Client: The target is the small ribosomal subunit protein bS20, possibly one domain of it, with this sequence: MSTKSAEKRERQNEKRRMRNRAAKSAIRTSVKKFKAAIEAGDKATAETTMQRSFKLIDTAANKGILHRNTASRTKSRLHAHFNKMNAASAQ
The binder is a nanobody, numbered sequentially along the chain rather than by an antibody scheme, and it starts as: QVQLQESGGGLVQPGGSLRLSCAASGSTSSIMLEGWYRQPPGKQREWVATITSSGSTFYADSVKGRFAISRDNAKNTVYLQMNDLKPEDTAVYYCNAYAQRRVSWGQGTQVTVSS

Consultant: The site in view lies on helices of the target and runs from A44 to N86. It mixes an acidic E47 and D58, basic K55, K75 and H79, polar Q51, N83 and N86, and greasy M50, F54 and F82. Every statement about structure or binding here comes from computation, not from an experiment. The starting nanobody has no reliably predicted placement on the target, so its contacts can't be named.

Client: Take M32L/T50Y/Y98R first, one mutation in each of the three binding loops, CDR1, CDR2 and CDR3. None of the old residues has a dependable contact. Does this design bind more tightly than the incumbent, the starting nanobody?

Consultant: No, the predicted binding is weaker, and the incumbent stays. The new residues have no trustworthy placement either, so the contacts don't explain the result. The three mutations can't be told apart.

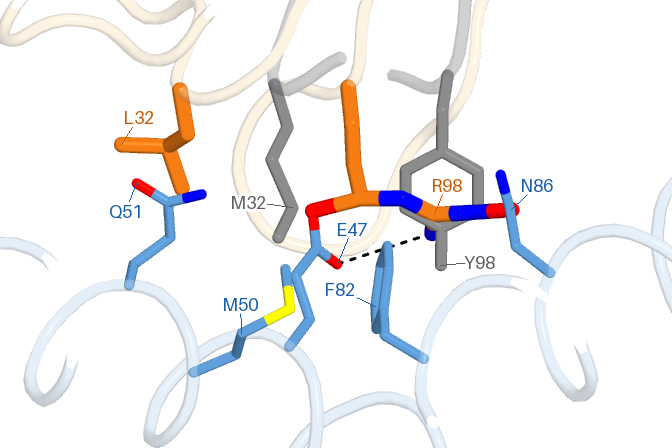
M32L and Y98R in close-up, with the old side chains gray, the new ones orange and target residues E47, M50, Q51, F82 and N86 blue. Dashes in these pictures mark polar contacts in a single prediction; the discussion ignores those that don't recur across predictions.

Client: Next is S56D/F58L/N96Y, with two mutations in CDR2 and one in CDR3. The old contacts are again unknown. Is binding gained or reduced?

Consultant: Reduced, according to the prediction, so the starting nanobody is kept. The mutations change charge, size and aromaticity all at once, and with no firm placement before or after, nothing shows which one matters.

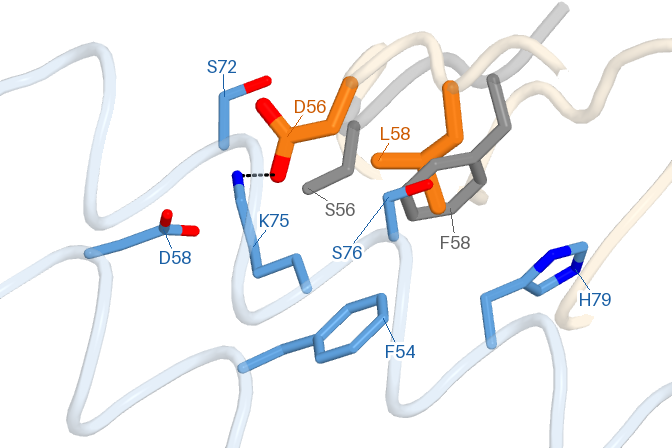
S56D and F58L in close-up, with target residues F54, D58, S72, K75, S76 and H79.

Client: Then L33I/S56R/R101S, one mutation per loop, still with no dependable contacts for the old residues. True or false: this makes a weaker binder?

Consultant: True, it is predicted to be weaker, and the incumbent is unchanged. L33I is a subtle change of shape, while the other two add a positive charge at 56 and remove one at 101. The model doesn't place any of them firmly, so the cause stays open.

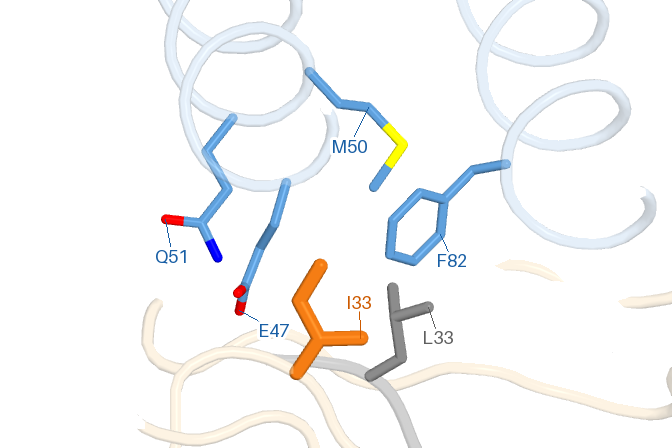
L33I in close-up, with target residues E47, M50, Q51 and F82.

Client: What about T50N/F58N/R101A? Two polar asparagines go into CDR2 and a small alanine into CDR3, and the old contacts are still unresolved. Does binding survive intact?

Consultant: No, it is expected to weaken, so the starting nanobody carries on. F58N swaps a large greasy ring for a small polar group, which may cost buried surface. That is only an inference, since the contacts are not resolved and three mutations share the result.

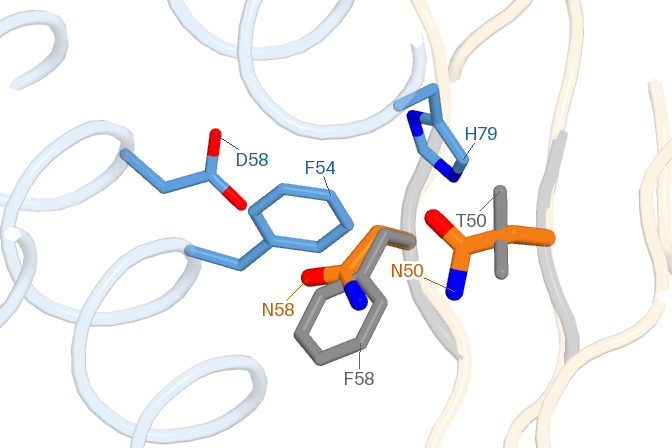
T50N and F58N in close-up, the old binder laid onto the new pose, with target residues F54, D58 and H79.

Client: Now L33A/T50V/S53K, one mutation in CDR1 and two in CDR2, from residues that again have no dependable contacts. Does it strengthen the binder's hold on the target?

Consultant: No, the modelled binding gets weaker, and the incumbent stands. L33A trims a greasy side chain and T50V gives up a hydroxyl. Either could hurt, but the contacts can't confirm it.

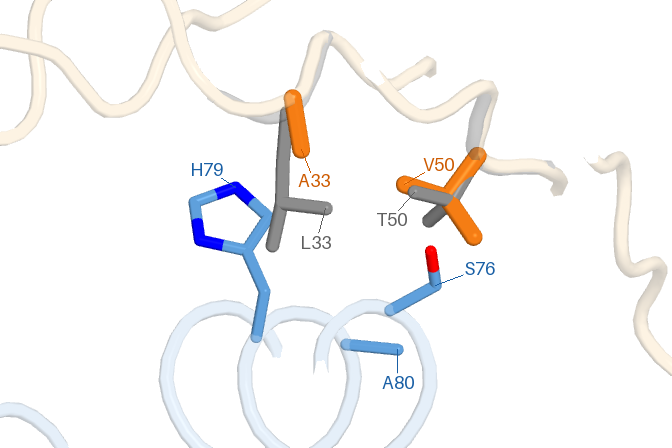
L33A and T50V in close-up, the old binder laid onto the new pose, with target residues S76, H79 and A80.

Client: Suppose Y98M is introduced alone, in CDR3. Y98 has no firm contact so far. What happens to binding?

Consultant: It would probably weaken, by the prediction, and the starting nanobody remains the incumbent. This is a single mutation, so the loss belongs to position 98. Methionine is greasy but has neither the ring nor the hydroxyl of tyrosine, which may be why, though no reliable contact backs that up.

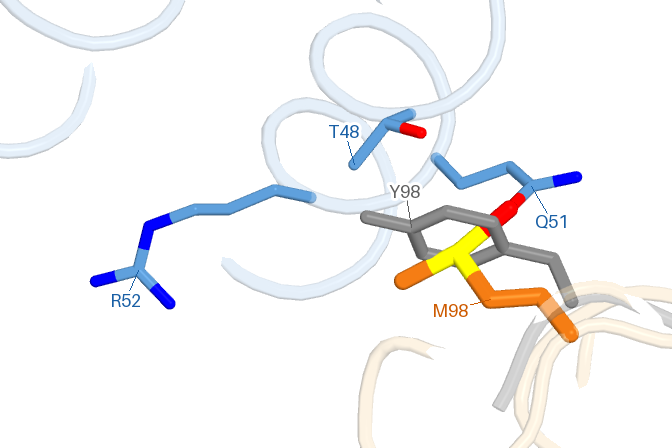
Y98M in close-up, the old binder laid onto the new pose, with target residues T48, Q51 and R52.

Client: Consider M32I/F58L/R101Y, which touches all three loops. The old residues still have no dependable contacts. Does this design bind more tightly than the incumbent?

Consultant: Yes, far more tightly by the prediction, and it becomes the incumbent. There is now a confident modelled placement. I32 sits against E47, L58 against F54, K75 and H79, and Y101 against K43 and E47. One plausible factor is that R101Y removes a positive charge beside K43 while adding an aromatic surface, but the three mutations share the credit.

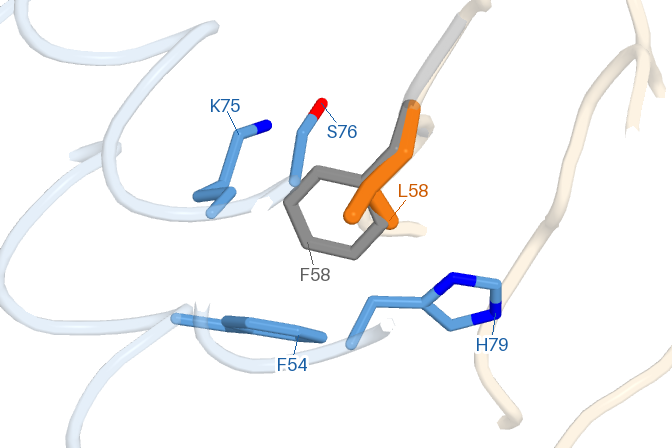
F58L in close-up, the old binder laid onto the new pose, with target residues F54, K75, S76 and H79.

Client: From there, L58K/N96S. L58 lies against the target's F54, K75 and H79, while N96 only grazes A88. Is binding gained or reduced?

Consultant: Reduced, and by a large margin in the prediction, so the incumbent is kept. The confident placement disappears. Putting a positively charged lysine next to K75 probably causes repulsion and gives up greasy contact with F54. N96S can't be ruled out as a contributor.

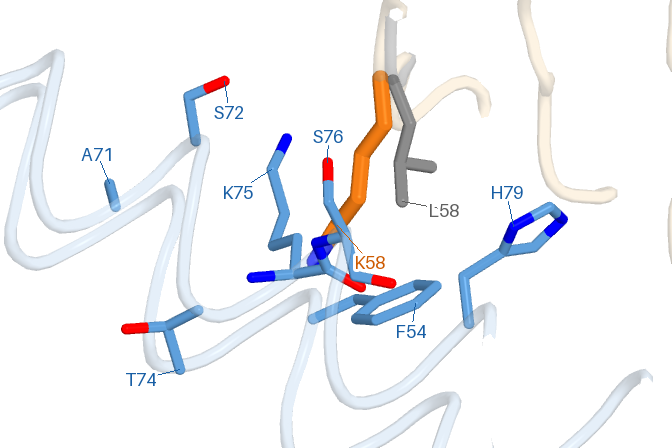
L58K in close-up, the variant laid onto the earlier design's pose, with target residues F54, A71, S72, T74, K75, S76 and H79.

Client: How about T50I/Y98F/V103W? T50 hydrogen-bonds to H79 and rests on it. Y98 hydrogen-bonds to E47 and N86 and also lies against F82. V103 touches A88. True or false: this makes a weaker binder?

Consultant: True, it is predicted to be much weaker, and the incumbent stays. No trustworthy placement is left. T50I and Y98F each remove a hydroxyl from a residue that was hydrogen bonding, which is a likely part of the cost, but V103W changes size at the same time.

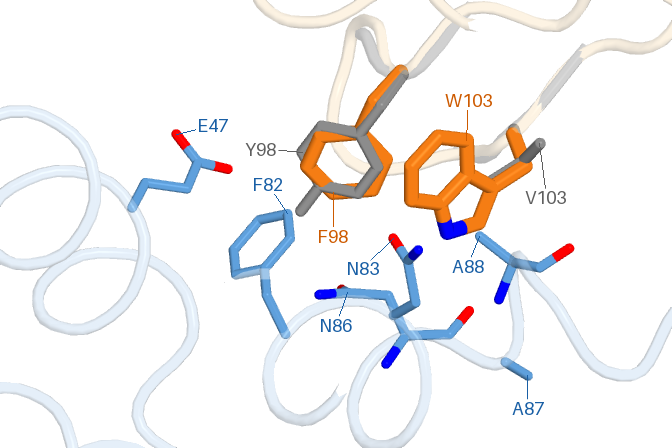
Y98F and V103W in close-up, the variant laid onto the earlier design's pose, with target residues E47, F82, N83, N86, A87 and A88.

Client: Now L58F/V103T. L58 covers F54, K75 and H79, and V103 touches A88. Does binding survive intact?

Consultant: No, it weakens greatly in the prediction, so the incumbent carries on. F58 keeps all three of L58's contacts and adds S76, while T103 has only slight contact with N86 and S89. Elsewhere, S53 loses its hydrogen bond to Q51, and S56 loses its contact with F54 and its hydrogen bond to D58. The bulkier ring may disturb those small neighbours, though V103T shares the result.

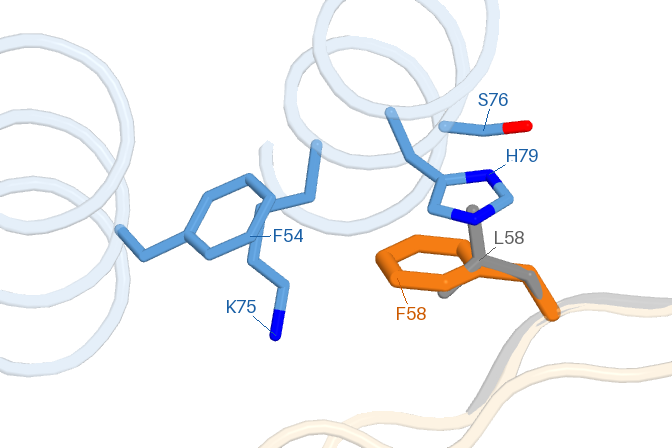
L58F in close-up, the old binder laid onto the new pose, with target residues F54, K75, S76 and H79.

Client: Then I32F/L58F/Y101R. In the incumbent, I32 touches E47, L58 covers F54, K75 and H79, and Y101 lies against K43 and E47. Does this strengthen the hold on the target?

Consultant: No, the modelled binding gets much weaker, and the incumbent is unchanged. The whole placement shifts. F32 actually touches more, namely E47, M50, Q51 and F82, and W47 gains N83. F58 keeps K75 and H79 and adds S76, but loses F54. R101 touches A44, and its backbone hydrogen-bonds to E47. The same S53 and S56 contacts vanish as with L58F/V103T. Extra aromatic contact evidently doesn't make up for the losses, but no single mutation can be blamed.

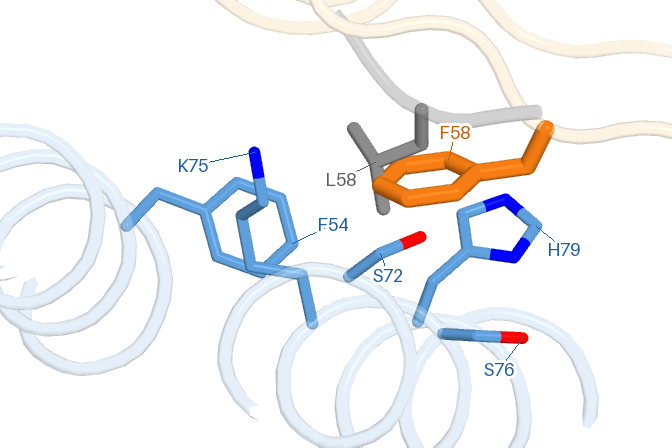
L58F in close-up, with target residues F54, S72, K75, S76 and H79.

Client: Suppose L33M/S53N is introduced. L33 sits against M50 and F82, and S53 hydrogen-bonds to Q51. What happens to binding?

Consultant: It would likely improve, by the prediction, and this design becomes the incumbent. M33 keeps M50 and F82 and reaches H79 as well, perhaps because methionine is longer and more flexible. N53 has only light contact with Q51 in this model, without the hydrogen bond, so the contacts don't clearly explain its share.

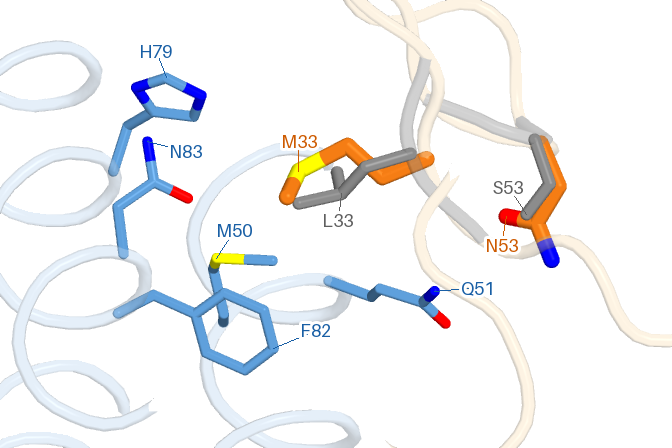
L33M and S53N in close-up, with target residues M50, Q51, H79, F82 and N83.

Client: On that design, try L58V alone. L58 still covers F54, K75 and H79. Does this bind more tightly than the incumbent?

Consultant: Yes, the prediction has it binding more tightly, and it takes over as the incumbent. V58 keeps all three contacts and adds S76. Around it, I32 gains T48, M33 trades H79 for E47, and W47 gains a hydrogen bond to H79. Y37 loses one to N83 and Y98 loses one to E47. A smaller greasy side chain probably suits this spot better, and here the mutation stands alone.

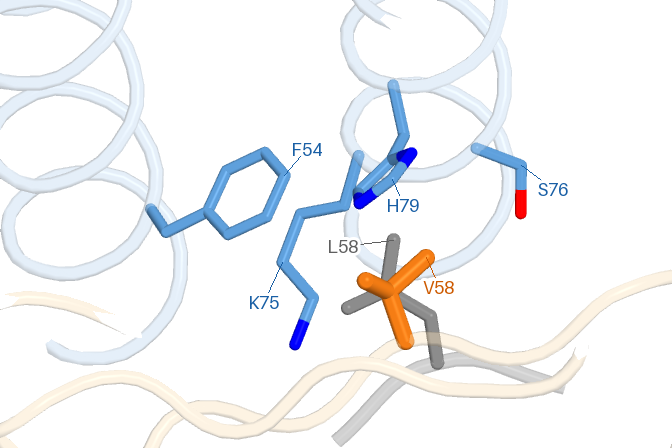
L58V in close-up, with target residues F54, K75, S76 and H79.

Client: Next, I32M/Y98L. I32 now touches E47 and T48, and Y98 lies against E47 and F82. Is binding gained or reduced?

Consultant: Reduced, and heavily, in the prediction, so the incumbent stays. Neither new residue has a reliable placement. Leucine lacks tyrosine's ring and hydroxyl, which may matter beside F82 and E47, but I32M is changed too.

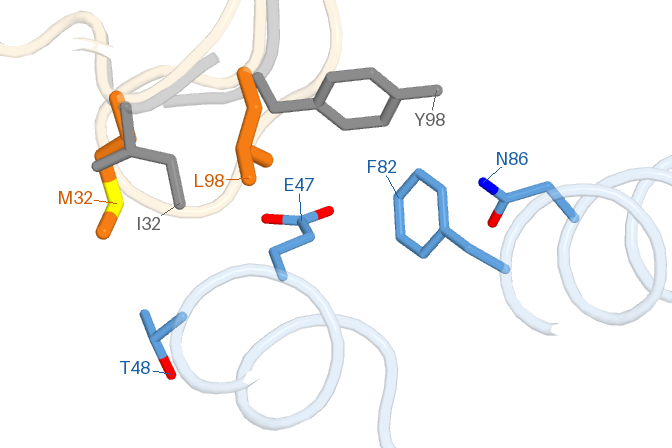
I32M and Y98L in close-up, the variant laid onto the earlier design's pose, with target residues E47, T48, F82 and N86.

Client: And S56Q alone? S56 touches F54 and hydrogen-bonds to D58 and K75. True or false: it makes a weaker binder?

Consultant: True, it is predicted to be far weaker, and the incumbent is kept. The confident placement is lost. Glutamine is also polar, so size is the likelier problem: the longer side chain may not fit where serine does.

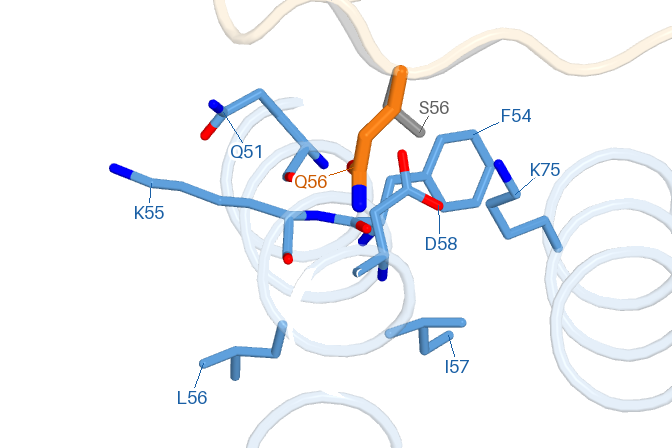
S56Q in close-up, the variant laid onto the earlier design's pose, with target residues Q51, F54, K55, L56, I57, D58 and K75.

Client: What of I32L/S56Q/Y59K? I32 touches E47 and T48, S56 has the contacts just described, and Y59 has only a faint one with S76. Does binding survive intact?

Consultant: No, it is expected to weaken severely, so the incumbent holds. No dependable contacts remain. S56Q does comparable harm by itself, so this result says little about I32L or Y59K.

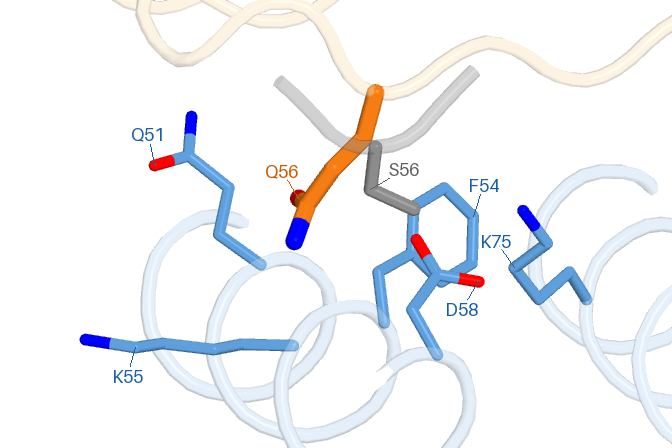
S56Q in close-up, with target residues Q51, F54, K55, D58 and K75.

Client: Which design comes out on top overall?

Consultant: The one completed by L58V. Relative to the start it carries M32I/L33M/S53N/F58V/R101Y, and its predicted binding is far stronger. Its sequence is: QVQLQESGGGLVQPGGSLRLSCAASGSTSSIIMEGWYRQPPGKQREWVATITNSGSTVYADSVKGRFAISRDNAKNTVYLQMNDLKPEDTAVYYCNAYAQYRVSWGQGTQVTVSS

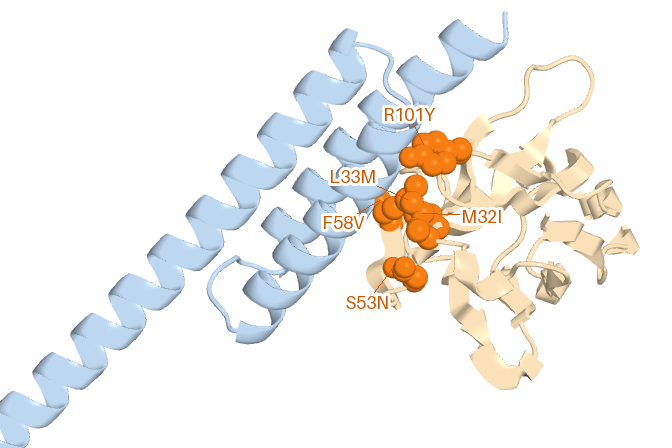
The whole final complex, with the target pale blue, the binder pale orange and the side chains that differ from the start shown as orange spheres.

Client: So what does this target want from a binder?

Consultant: The predictions favor a compact greasy side chain at 58, against F54, K75, S76 and H79. Valine beats leucine in a direct comparison, while phenylalanine, lysine and asparagine appear only in weaker combinations. Lysine looks especially unsuitable so close to K75.

At 56 they favor small, polar serine, which reaches F54, D58 and K75. Glutamine alone is very costly, and aspartate and arginine appear only in weaker sets.

Position 98 favors tyrosine against E47 and F82. Methionine alone is worse, and the sets containing phenylalanine, leucine or arginine also lose. At 50, threonine hydrogen-bonds to H79, and every set that replaces it is weaker, though never in isolation.

The CDR1 pair, I32 and M33, offers greasy contact to E47, T48, M50 and F82. Both arrived in improved combinations, so their separate worth is uncertain. The same caution applies to N53, which hydrogen-bonds to Q51 in the final model, and to Y101, which now rests on A44. In the framework, W47 supports the site through H79 and N83.

The things to avoid are added positive charge near K75, bulk at 56 and 58, and the loss of hydroxyls that hydrogen-bond. More contact is not a safe guide by itself, since some variants that touch more of the target are still predicted to bind far worse.